The target is S-protein homolog 27-like, from Proteaceae.

Target sequence: MVEGNILFKWVMEKRTDKLTTEPFKHRMGGFRSIIPVLIIVAVMMEYSPPWVCGCSFLTPRIHVRVQNKLGEGKRLYLHCASRDDDLGKHSLDFNQVFTWTFCRNFSMSTIFYCDFSYARDGINVSTHGAVYYGERDECTDCTDLVQPQGVYVADTKNPSHSALVAIWP

Starting binder: GLSEEEQMEKLKIVLKNFFIYQNFKMMILHKKAAVERNKGKLSKERIKERKKEVKELEKILEKMKIALKKFILEIILMIL

Here is the predicted structure of the unmutated complex.
């Protein structure tokens, strides 16, 4: 659990932290004072509207899709959830896709887990894996392929660099 | 008084911390919305636990706001 002393240390450390670059100073003559900007920041901390719907530019929207690639006639059953959201139970025929979107959280700690199952040679097999994990996945449009050899996630725009999510028993 | 370069250095620190504050605020808002979405899907005890977590985060946010406002005031007084 994050205690106030962790954030207090963070604020105090920034007070002593050195900046990475020097200010850009050429041809900006007529420098006056930063006081108006400081006042604006202080006012914005008090009265800026909270983000009440959707994603912001600081919490970009992530798209995740899960596709059944088990083969013709193989129906995939899935149930996906995160700590904050339960997406419900779904089933997909071969090549069908289940998709959802969410806002990436500030800490990039969002994880969606899915339970998967299908009938393999008349026997129900199941597996479980993190189909999206903010610290692992850099994609903003991510595709999970559910294949007989396993479940793999990749950036939809770069499918050749996939990562293993889950193995079937 | 602070020189132009010193003022710009202080401004960079203030802006960096302001953006971190705003991101933290938005995270809390998203967590509060998620608590409401999960009523009826989770037990009352799980909902109470998540509300407690939000309240603790709100306390941290208030401390961040107060600290940054104090820092801003100190800078203004150094310039004047």
């Amino acid at each position: 659990m994050v205690e106030g002393n962790i954030l207090f240390k963070w604020v105090m450390e920034k007070r002593t932290d050195k900046l990475t670059t020097e200010p850009f100073k050429h041809r900006m003559g007529g420098f006056r004072s930063i006081i108006p900007v400081l006042i604006i920041v202080a006012v914005m901390m008090e009265y800026s509207p909270p983000w009440v719907c959707g994603c912001s530019f600081l919490t970009p929207r992530i798209h995740v899709r899960v596709q059944n690639k088990l083969g013709e006639g193989k129906r995939l059953y899935l149930h996906c959830a995160s700590r904050d959201d339960d997406l419900g139970k779904h089933s997909l025929d071969f090549n069908q896709v289940f998709t959802w979107t969410f806002c990436r959280n500030f800490s990039m700690s969002t994880i969606f887990y899915c339970d998967f199952s299908y009938a393999r040679d008349g026997i129900n097999v199941s597996t479980h894996g993190a189909v999206y994990y903010g610290e692992r996945d850099e994609c903003t449009d991510c595709t999970d392929l559910v294949q007989p050899q396993g479940v793999y996630v990749a950036d939809t725009k770069n499918p050749s660099h996939s990562a293993l999510v889950a193995i079937w028993p | 008084g602070l020189s132009e370069e010193e003022q710009m250095e202080k401004l960079k620190i203030v802006l960096k911390n302001f953006f971190i504050y705003q991101n933290f605020k938005m995270m809390i808002l998203h967590k509060k919305a998620a608590v409401e979405r999960n009523k009826g899907k989770l037990s009352k005890e799980r909902i109470k636990e998540r509300k407690k977590e939000v309240k603790e985060l709100e306390k941290i946010l208030e401390k961040m706001k107060i600290a940054l406002k104090k820092f801003i005031l100190e800078i203004i007084l150094m310039i004047l």

All structures and outcomes here are computed rather than measured, with each effect coming from a comparison of predicted interfaces.

Q: Binder Leu11 rests against target Ile34 and Val37, while binder Lys69 touches Met45 and forms a salt bridge with Glu46. Would L11K with K69D count as affinity maturation?

A: No, predicted affinity erodes, and the starting design remains the running best. The mutant has no reliable pose, so its contacts are unknown. Either mutation could be responsible: one brings charge to a hydrophobic patch, and the other sets an acid against an acid.

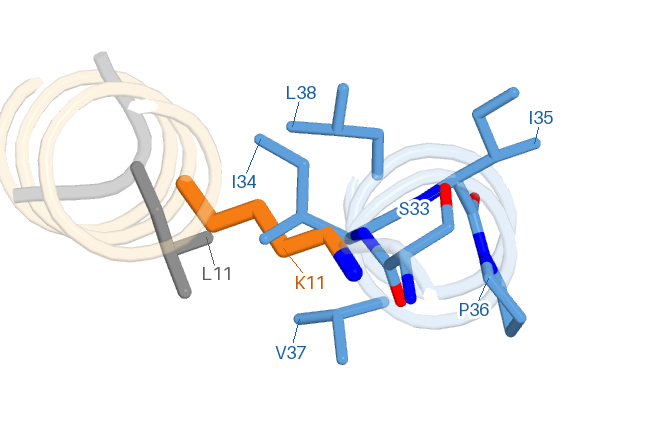
L11K near target Ile34 and Val37, laid onto the earlier design's pose, with the old side chain gray, the new one orange and target residues blue. These views use one predicted model apiece and draw its polar contacts as dashes; the text goes by what most predictions agree on, which may be fewer bonds.

Q: How do N23Q and L29Q alter recognition? Binder Asn23 grazes target Leu58, and Leu29 has no consistent partner.

A: Predicted recognition is essentially unchanged. Gln23 settles against target Leu58 and Phe106, and Gln29 brushes Ser48, but these contacts apparently add little. Neither mutation is kept.

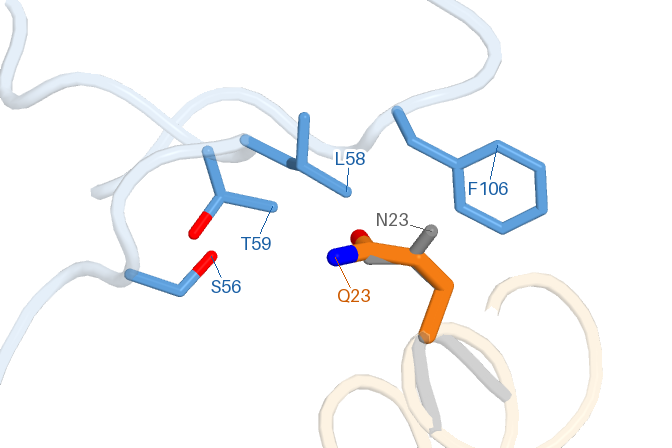
N23Q near target Leu58 and Phe106, with the old binder laid onto the new pose.

Q: I'm worried I76V might wreck binding, since Ile76 on the binder's second helix contacts target Ile35 and Leu38. Should I be?

A: No, it seems to leave predicted binding alone. The shorter valine loses Leu38 but holds Ile35, perhaps tolerably because other binder residues also cover Leu38. The running best retains Ile76.

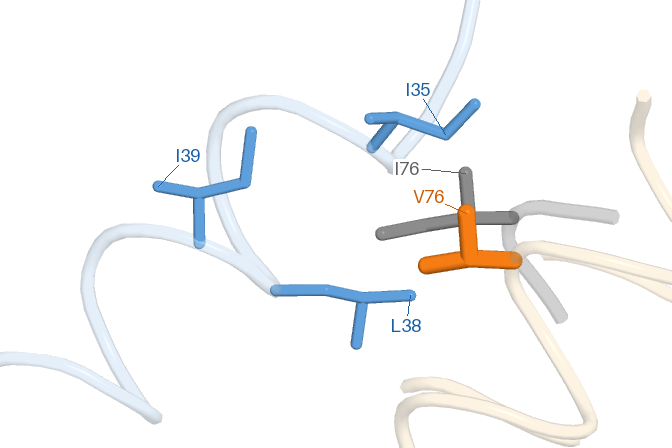
I76V beside target Ile35, Leu38 and Ile39.

Q: Is the mutant with L11R and K65Y going to bind worse? Binder Leu11 covers target Ile34 and Val37; Lys65 lies along Met45 and pairs with Glu46.

A: Yes, it is predicted to bind worse and is dropped. Again no dependable pose emerges. Both mutants with a charge at position 11 suffer, suggesting a need for a hydrophobic residue, but each also removes a lysine that pairs with Glu46.

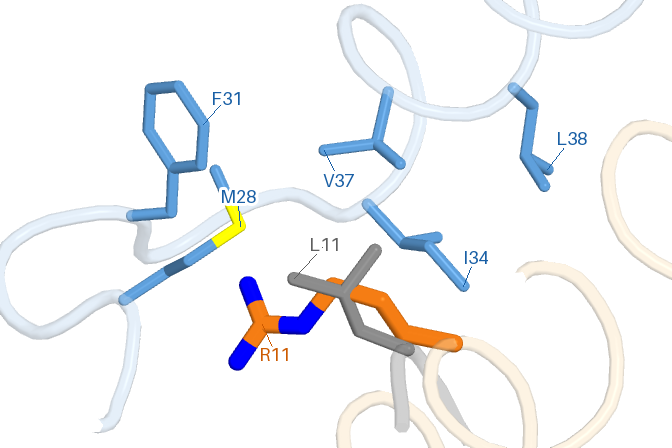
L11R near target Ile34, Val37 and Leu38.

Q: Sort M27E with H30R into one of three bins: stronger binder, weaker binder or no change. On the binder's first helix, Met27 only skims target Phe106, and His30 skims Gly54.

A: A stronger binder, by prediction, and the new running best. The pose shifts, with Glu27 against target Asn105 and Arg30 against Cys103. Binder Lys25 also gains a hydrogen bond to the Tyr47 backbone, and Arg50 a salt bridge with Asp84. The pair may seat the helix better against the target's loops, though this mutant cannot divide the credit.

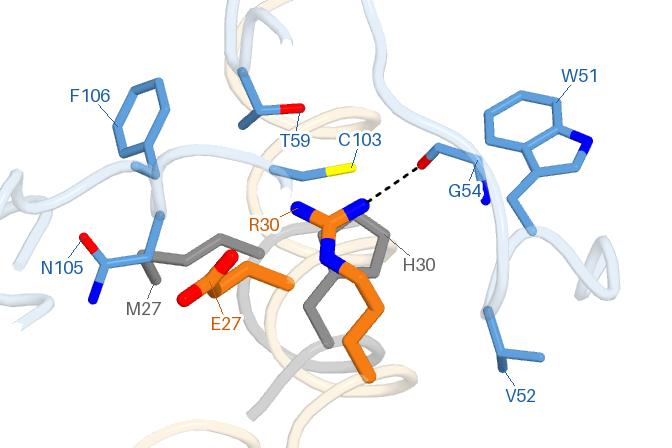
M27E and H30R near target Gly54, Cys103, Asn105 and Phe106.

Q: Binder Ile20 leans on target Phe106. Would I20L be an affinity-maturing change?

A: No, predicted affinity stays flat. Leucine, equally large and hydrophobic, makes the same contact, so the branching probably matters little. Ile20 stays.

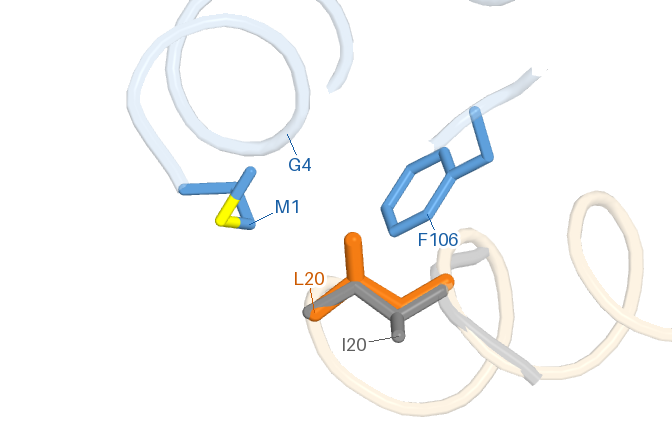
I20L near target Phe106, with the old binder laid onto the new pose.

Q: What does E5D do to recognition? Glu5, near the binder's N-terminus, has no lasting contact with the target.

A: Modelled recognition is about the same. Asp5 keeps the charge and likewise finds no partner, so the interface has little reason to notice. The mutation is left behind.

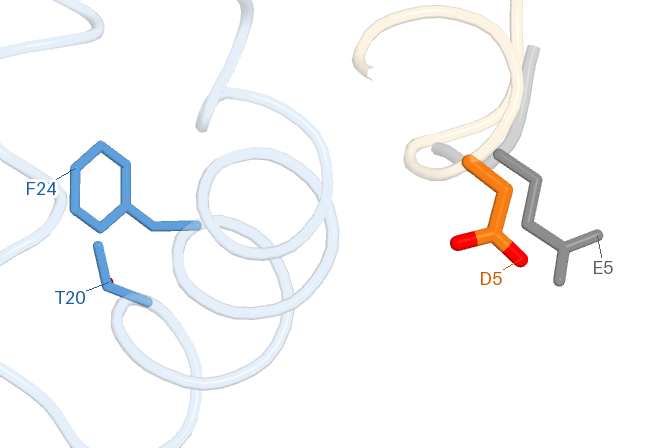
E5D with target Thr20 and Phe24.

Q: Should I worry that N23S will wreck binding? In the running best, binder Asn23 hydrogen-bonds to target Ser56 and nestles against Leu58 and Phe106.

A: No, predicted binding improves greatly, making this the running best. Ser23 keeps the same partners. Binder Phe24 now reaches target Phe106, while Lys25 gives up a hydrogen bond to the Met45 backbone. Serine may let the helix fit more snugly without sacrificing the Ser56 bond, although the contacts only partly explain so large a gain.

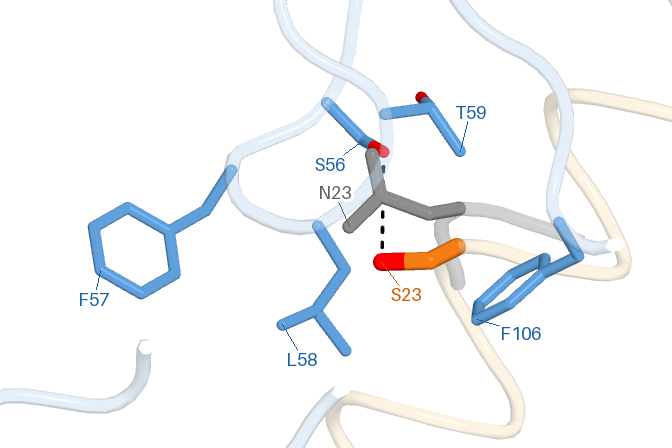
N23S among target Ser56, Leu58 and Phe106.

Q: Will the Q7W mutant bind worse? Binder Gln7 touches target Phe31 and Ile34 and hydrogen-bonds to the Ile34 backbone.

A: Yes, the prediction is worse, so Gln7 stays. Trp7 holds only Phe31, and the pose shifts. Contacts appear elsewhere, including with target Trp10 and Gly4, but binder Ile76 loses Ile35. The bulky ring probably cannot reproduce the backbone bond that helps position the helix.

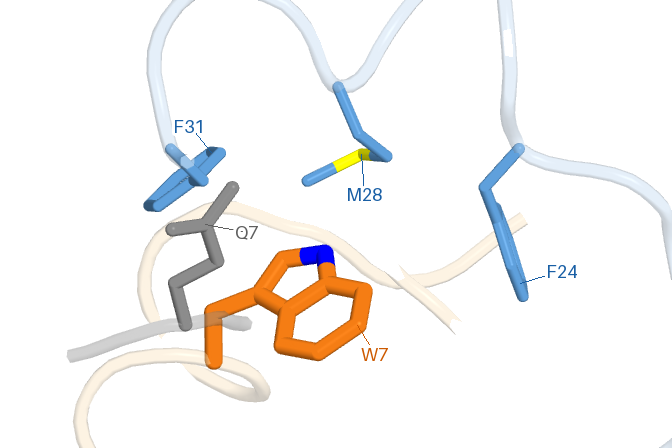
Q7W near target Phe24, Met28 and Phe31, with the old binder laid onto the new pose.

Q: Stronger, weaker or no change for I20F with S23N? Binder Ile20 now contacts target Met12 and Leu58, while Ser23 bonds to Ser56 and touches Leu58 and Phe106.

A: Weaker, as modelled, and both mutations are discarded. In a shifted pose, Phe20 meets target Leu7 and Leu58, while Asn23 merely brushes Gly54 and Ser56. Undoing the helpful N23S could account for the loss, leaving phenylalanine's own effect unclear.

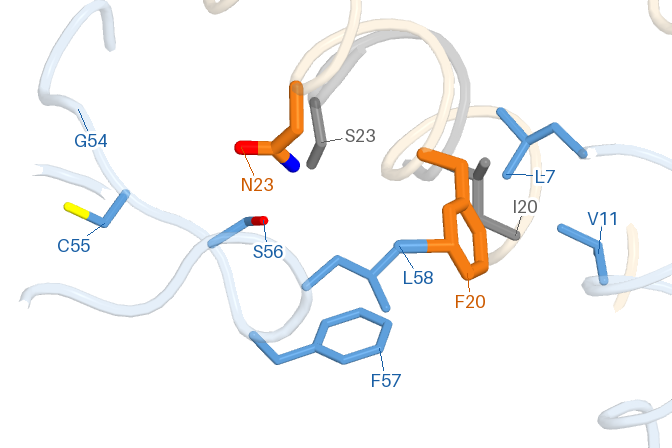
I20F and S23N near target Leu7, Gly54, Ser56 and Leu58.

Q: Does N38K mature affinity? Asn38, late in the binder's first helix, hydrogen-bonds to the backbone of target Asp84.

A: No, predicted affinity erodes sharply, and Asn38 is retained. Lys38 still touches Asp84 but loses the hydrogen bond and forms no salt bridge. New binder contacts with target Phe8 and Val41 do not compensate. Even beside an acidic loop, a well-placed short amide appears to be worth more than an added positive charge.

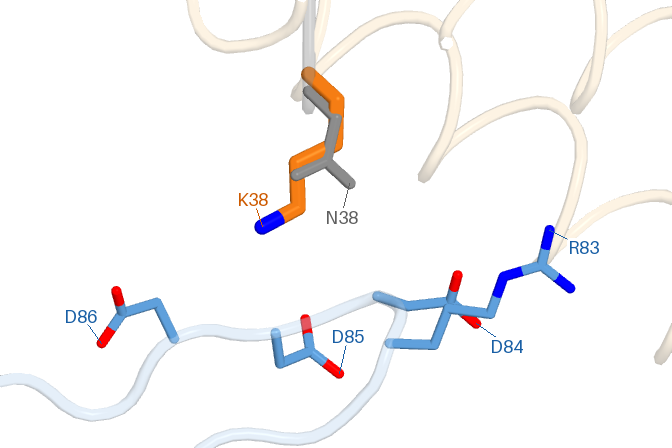
N38K beside target Arg83, Asp84, Asp85 and Asp86.

Q: Binder Tyr21 lies against target Met45 and hydrogen-bonds to its backbone. How does Y21L affect recognition?

A: Predicted recognition hardly moves, and Tyr21 stays. Leu21 preserves the hydrophobic contact, and binder Lys25 picks up a bond to the Met45 backbone, while Lys65 loses its packing against Met45 and Glu46. The tyrosine hydroxyl seems dispensable, perhaps because Lys25 substitutes for it.

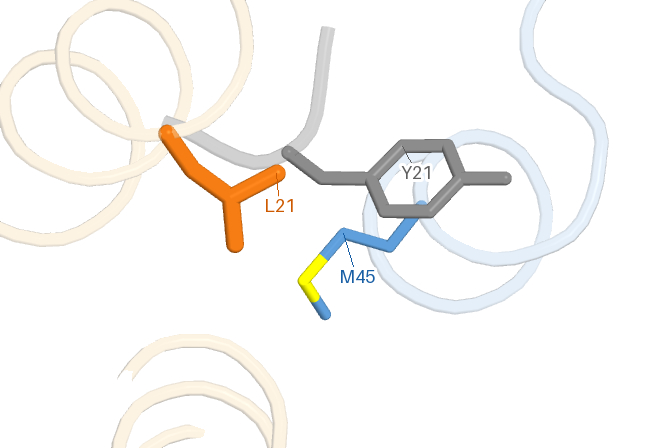
Y21L beside target Met45.

Q: Could E4D with I79V ruin binding? Near the binder's two ends, Glu4 touches target Phe31, and Ile79 touches Ile34 and Ile35.

A: No, predicted binding is about level. Asp4 slips out of contact and Val79 keeps only Ile35, suggesting that these outer contacts tolerate trimming. Neither mutation carries forward.

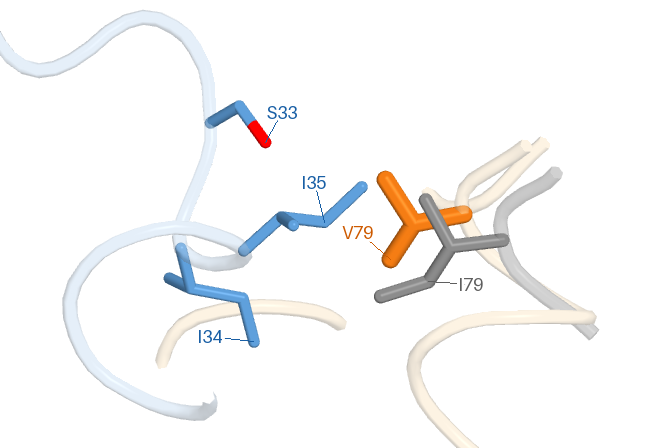
I79V beside target Ser33, Ile34 and Ile35.

Q: Do N17L and M26L make for a worse binder? Binder Asn17 grazes target Phe8, and Met26 spans Trp51, Val52 and Ser56.

A: No, the mutant is expected to bind about equally, and the running best stands. Leu17 has no regular partner, Leu26 keeps just Trp51, and binder Lys25 gains a bond to the Met45 backbone. Methionine's wider reach may contribute little here.

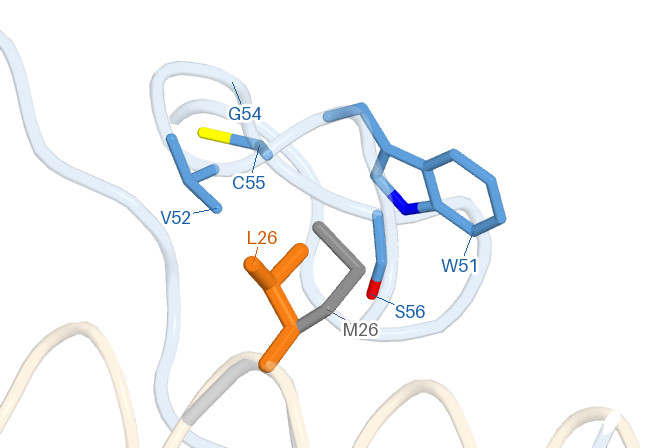
M26L near target Trp51, Val52 and Ser56.

Q: Which bin fits K65F with I75W: stronger, weaker or unchanged? On the binder's second helix, Lys65 contacts target Met45 and forms a salt bridge with Glu46, while Ile75 meets Leu38.

A: Much weaker, by prediction, so neither is kept. Phe65 touches the same residues without the salt bridge, and Trp75 covers Ile34 as well as Leu38. Binder Gln7 and Leu11 lose their respective bond and contact with Ile34, and Lys69 loses Met45, though Lys25 gains a bond to Ser48. Crowding by tryptophan, the missing charge or both could be responsible.

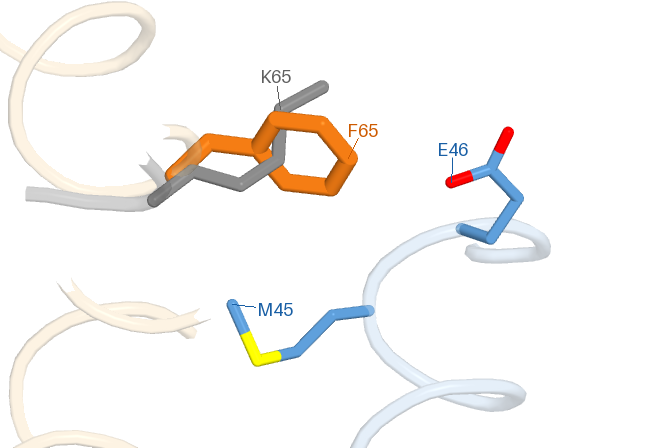
K65F beside target Met45 and Glu46.

Q: Binder Arg30 now hydrogen-bonds to target Thr59 and the Gly54 backbone, and rests on Cys103. Would R30Q mature affinity?

A: No, computed affinity falls steeply, and Arg30 stays. The pose shifts, and Gln30 makes only glancing contact with Gly54 and Cys103. Like the original histidine, glutamine probably lacks the reach and hydrogen-bonding capacity to tie these loop residues together.

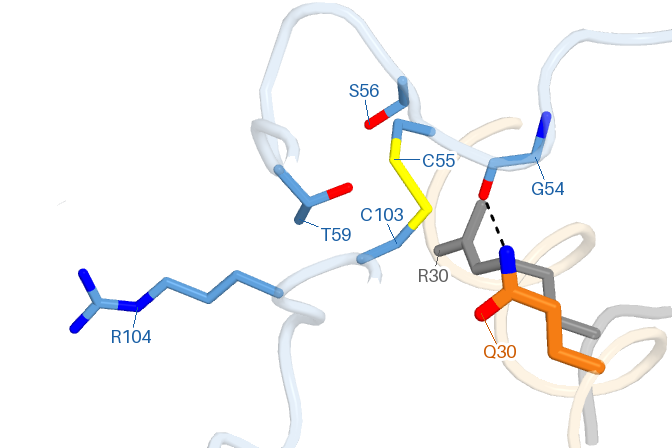
R30Q near target Gly54, Thr59 and Cys103.

Q: How does N17L with L42F change recognition? Binder Asn17 skims target Phe8, and Leu42, in the loop between the binder's helices, has no consistent partner.

A: Predicted recognition improves, and this mutant becomes the running best. Leu17 makes no lasting contact, but Phe42 lies across target Asp84, Asp85 and Asp86. Binder Lys31 gains a salt bridge with Asp84 and Asn38 a hydrogen bond to Asp85, while Ala34 and Arg50 let go of Asp84. The ring plausibly gives this loop a broad surface to rest on. N17L also appeared in a neutral mutant, which points toward L42F, but neither is tested alone.

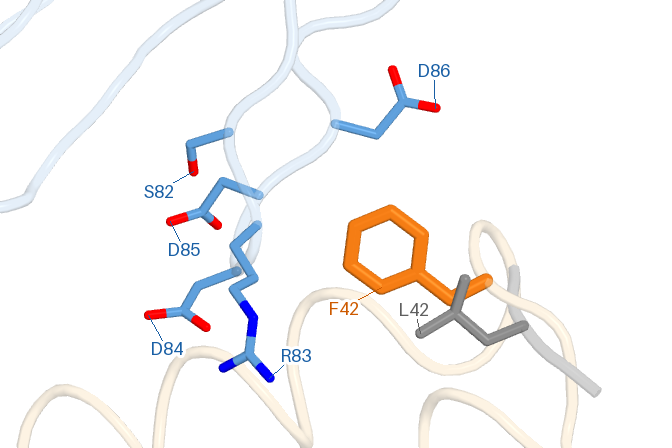
L42F beside target Asp84, Asp85 and Asp86.

Q: Should I be nervous about S23H with R30N? Binder Ser23 engages target Ser56, Leu58 and Phe106, while Arg30 links Gly54, Thr59 and Cys103.

A: Yes, binding is predicted to worsen, and the mutant is dropped. His23 preserves serine's contacts, and binder Arg50 regains its salt bridge with Asp84. Asn30 loses the hydrogen bonds and only brushes Cys53, Gly54 and Cys103. Given the R30Q result, losing arginine is the likelier cause, though histidine may contribute.

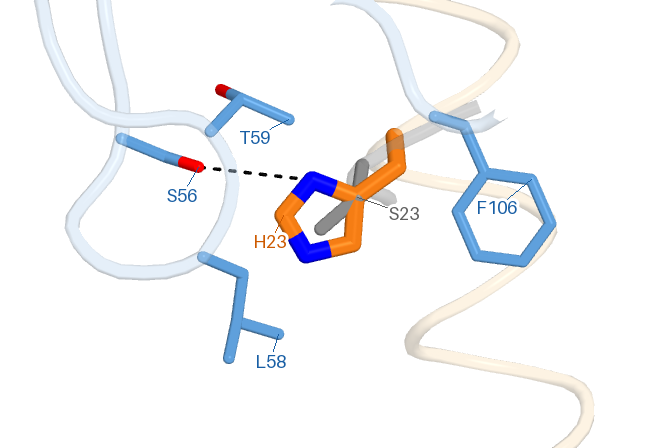
S23H among target Ser56, Leu58 and Phe106.

The overall best carries N17L, N23S, M27E, H30R and L42F. It has a confidently modelled interface and is predicted to bind far better than the starting design.

Final binder: GLSEEEQMEKLKIVLKLFFIYQSFKMEILRKKAAVERNKGKFSKERIKERKKEVKELEKILEKMKIALKKFILEIILMIL

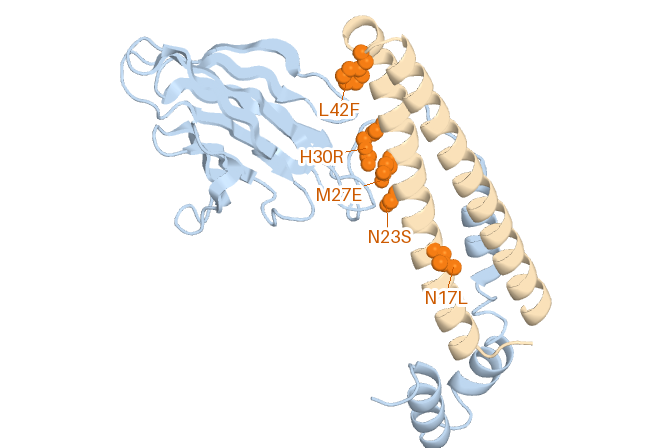
The final complex, with the target pale blue, the binder pale orange and side chains that differ from the start shown as orange spheres.

Q: What does this target want from a binder?

A: The predictions favor hydrophobic cover for the target helix from Ile34 to Met45, supplied by binder residues including Leu11, Phe18, Ile72 and Ile75. Around it, they favor Gln7 bonding to the Ile34 backbone and Lys65 and Lys69 pairing with Glu46, although those lysines are only ever changed alongside other mutations.

At the target's loops, the clearest preferences are a small hydrogen-bonding serine at binder position 23, facing Ser56, and a long arginine at 30, reaching Gly54, Thr59 and Cys103. The acidic stretch from Asp84 to Asp86 favors a short amide at 38 and probably an aromatic ring at 42.

Conservative swaps at binder positions 4, 5, 20, 76 and 79 make little predicted difference. The predictions argue against shortening Arg30, restoring Asn23, or placing lysine at 38 or tryptophan at 7. More tentatively, they disfavor charge at 11, extra bulk at 75 and giving up the salt bridges to target Glu46.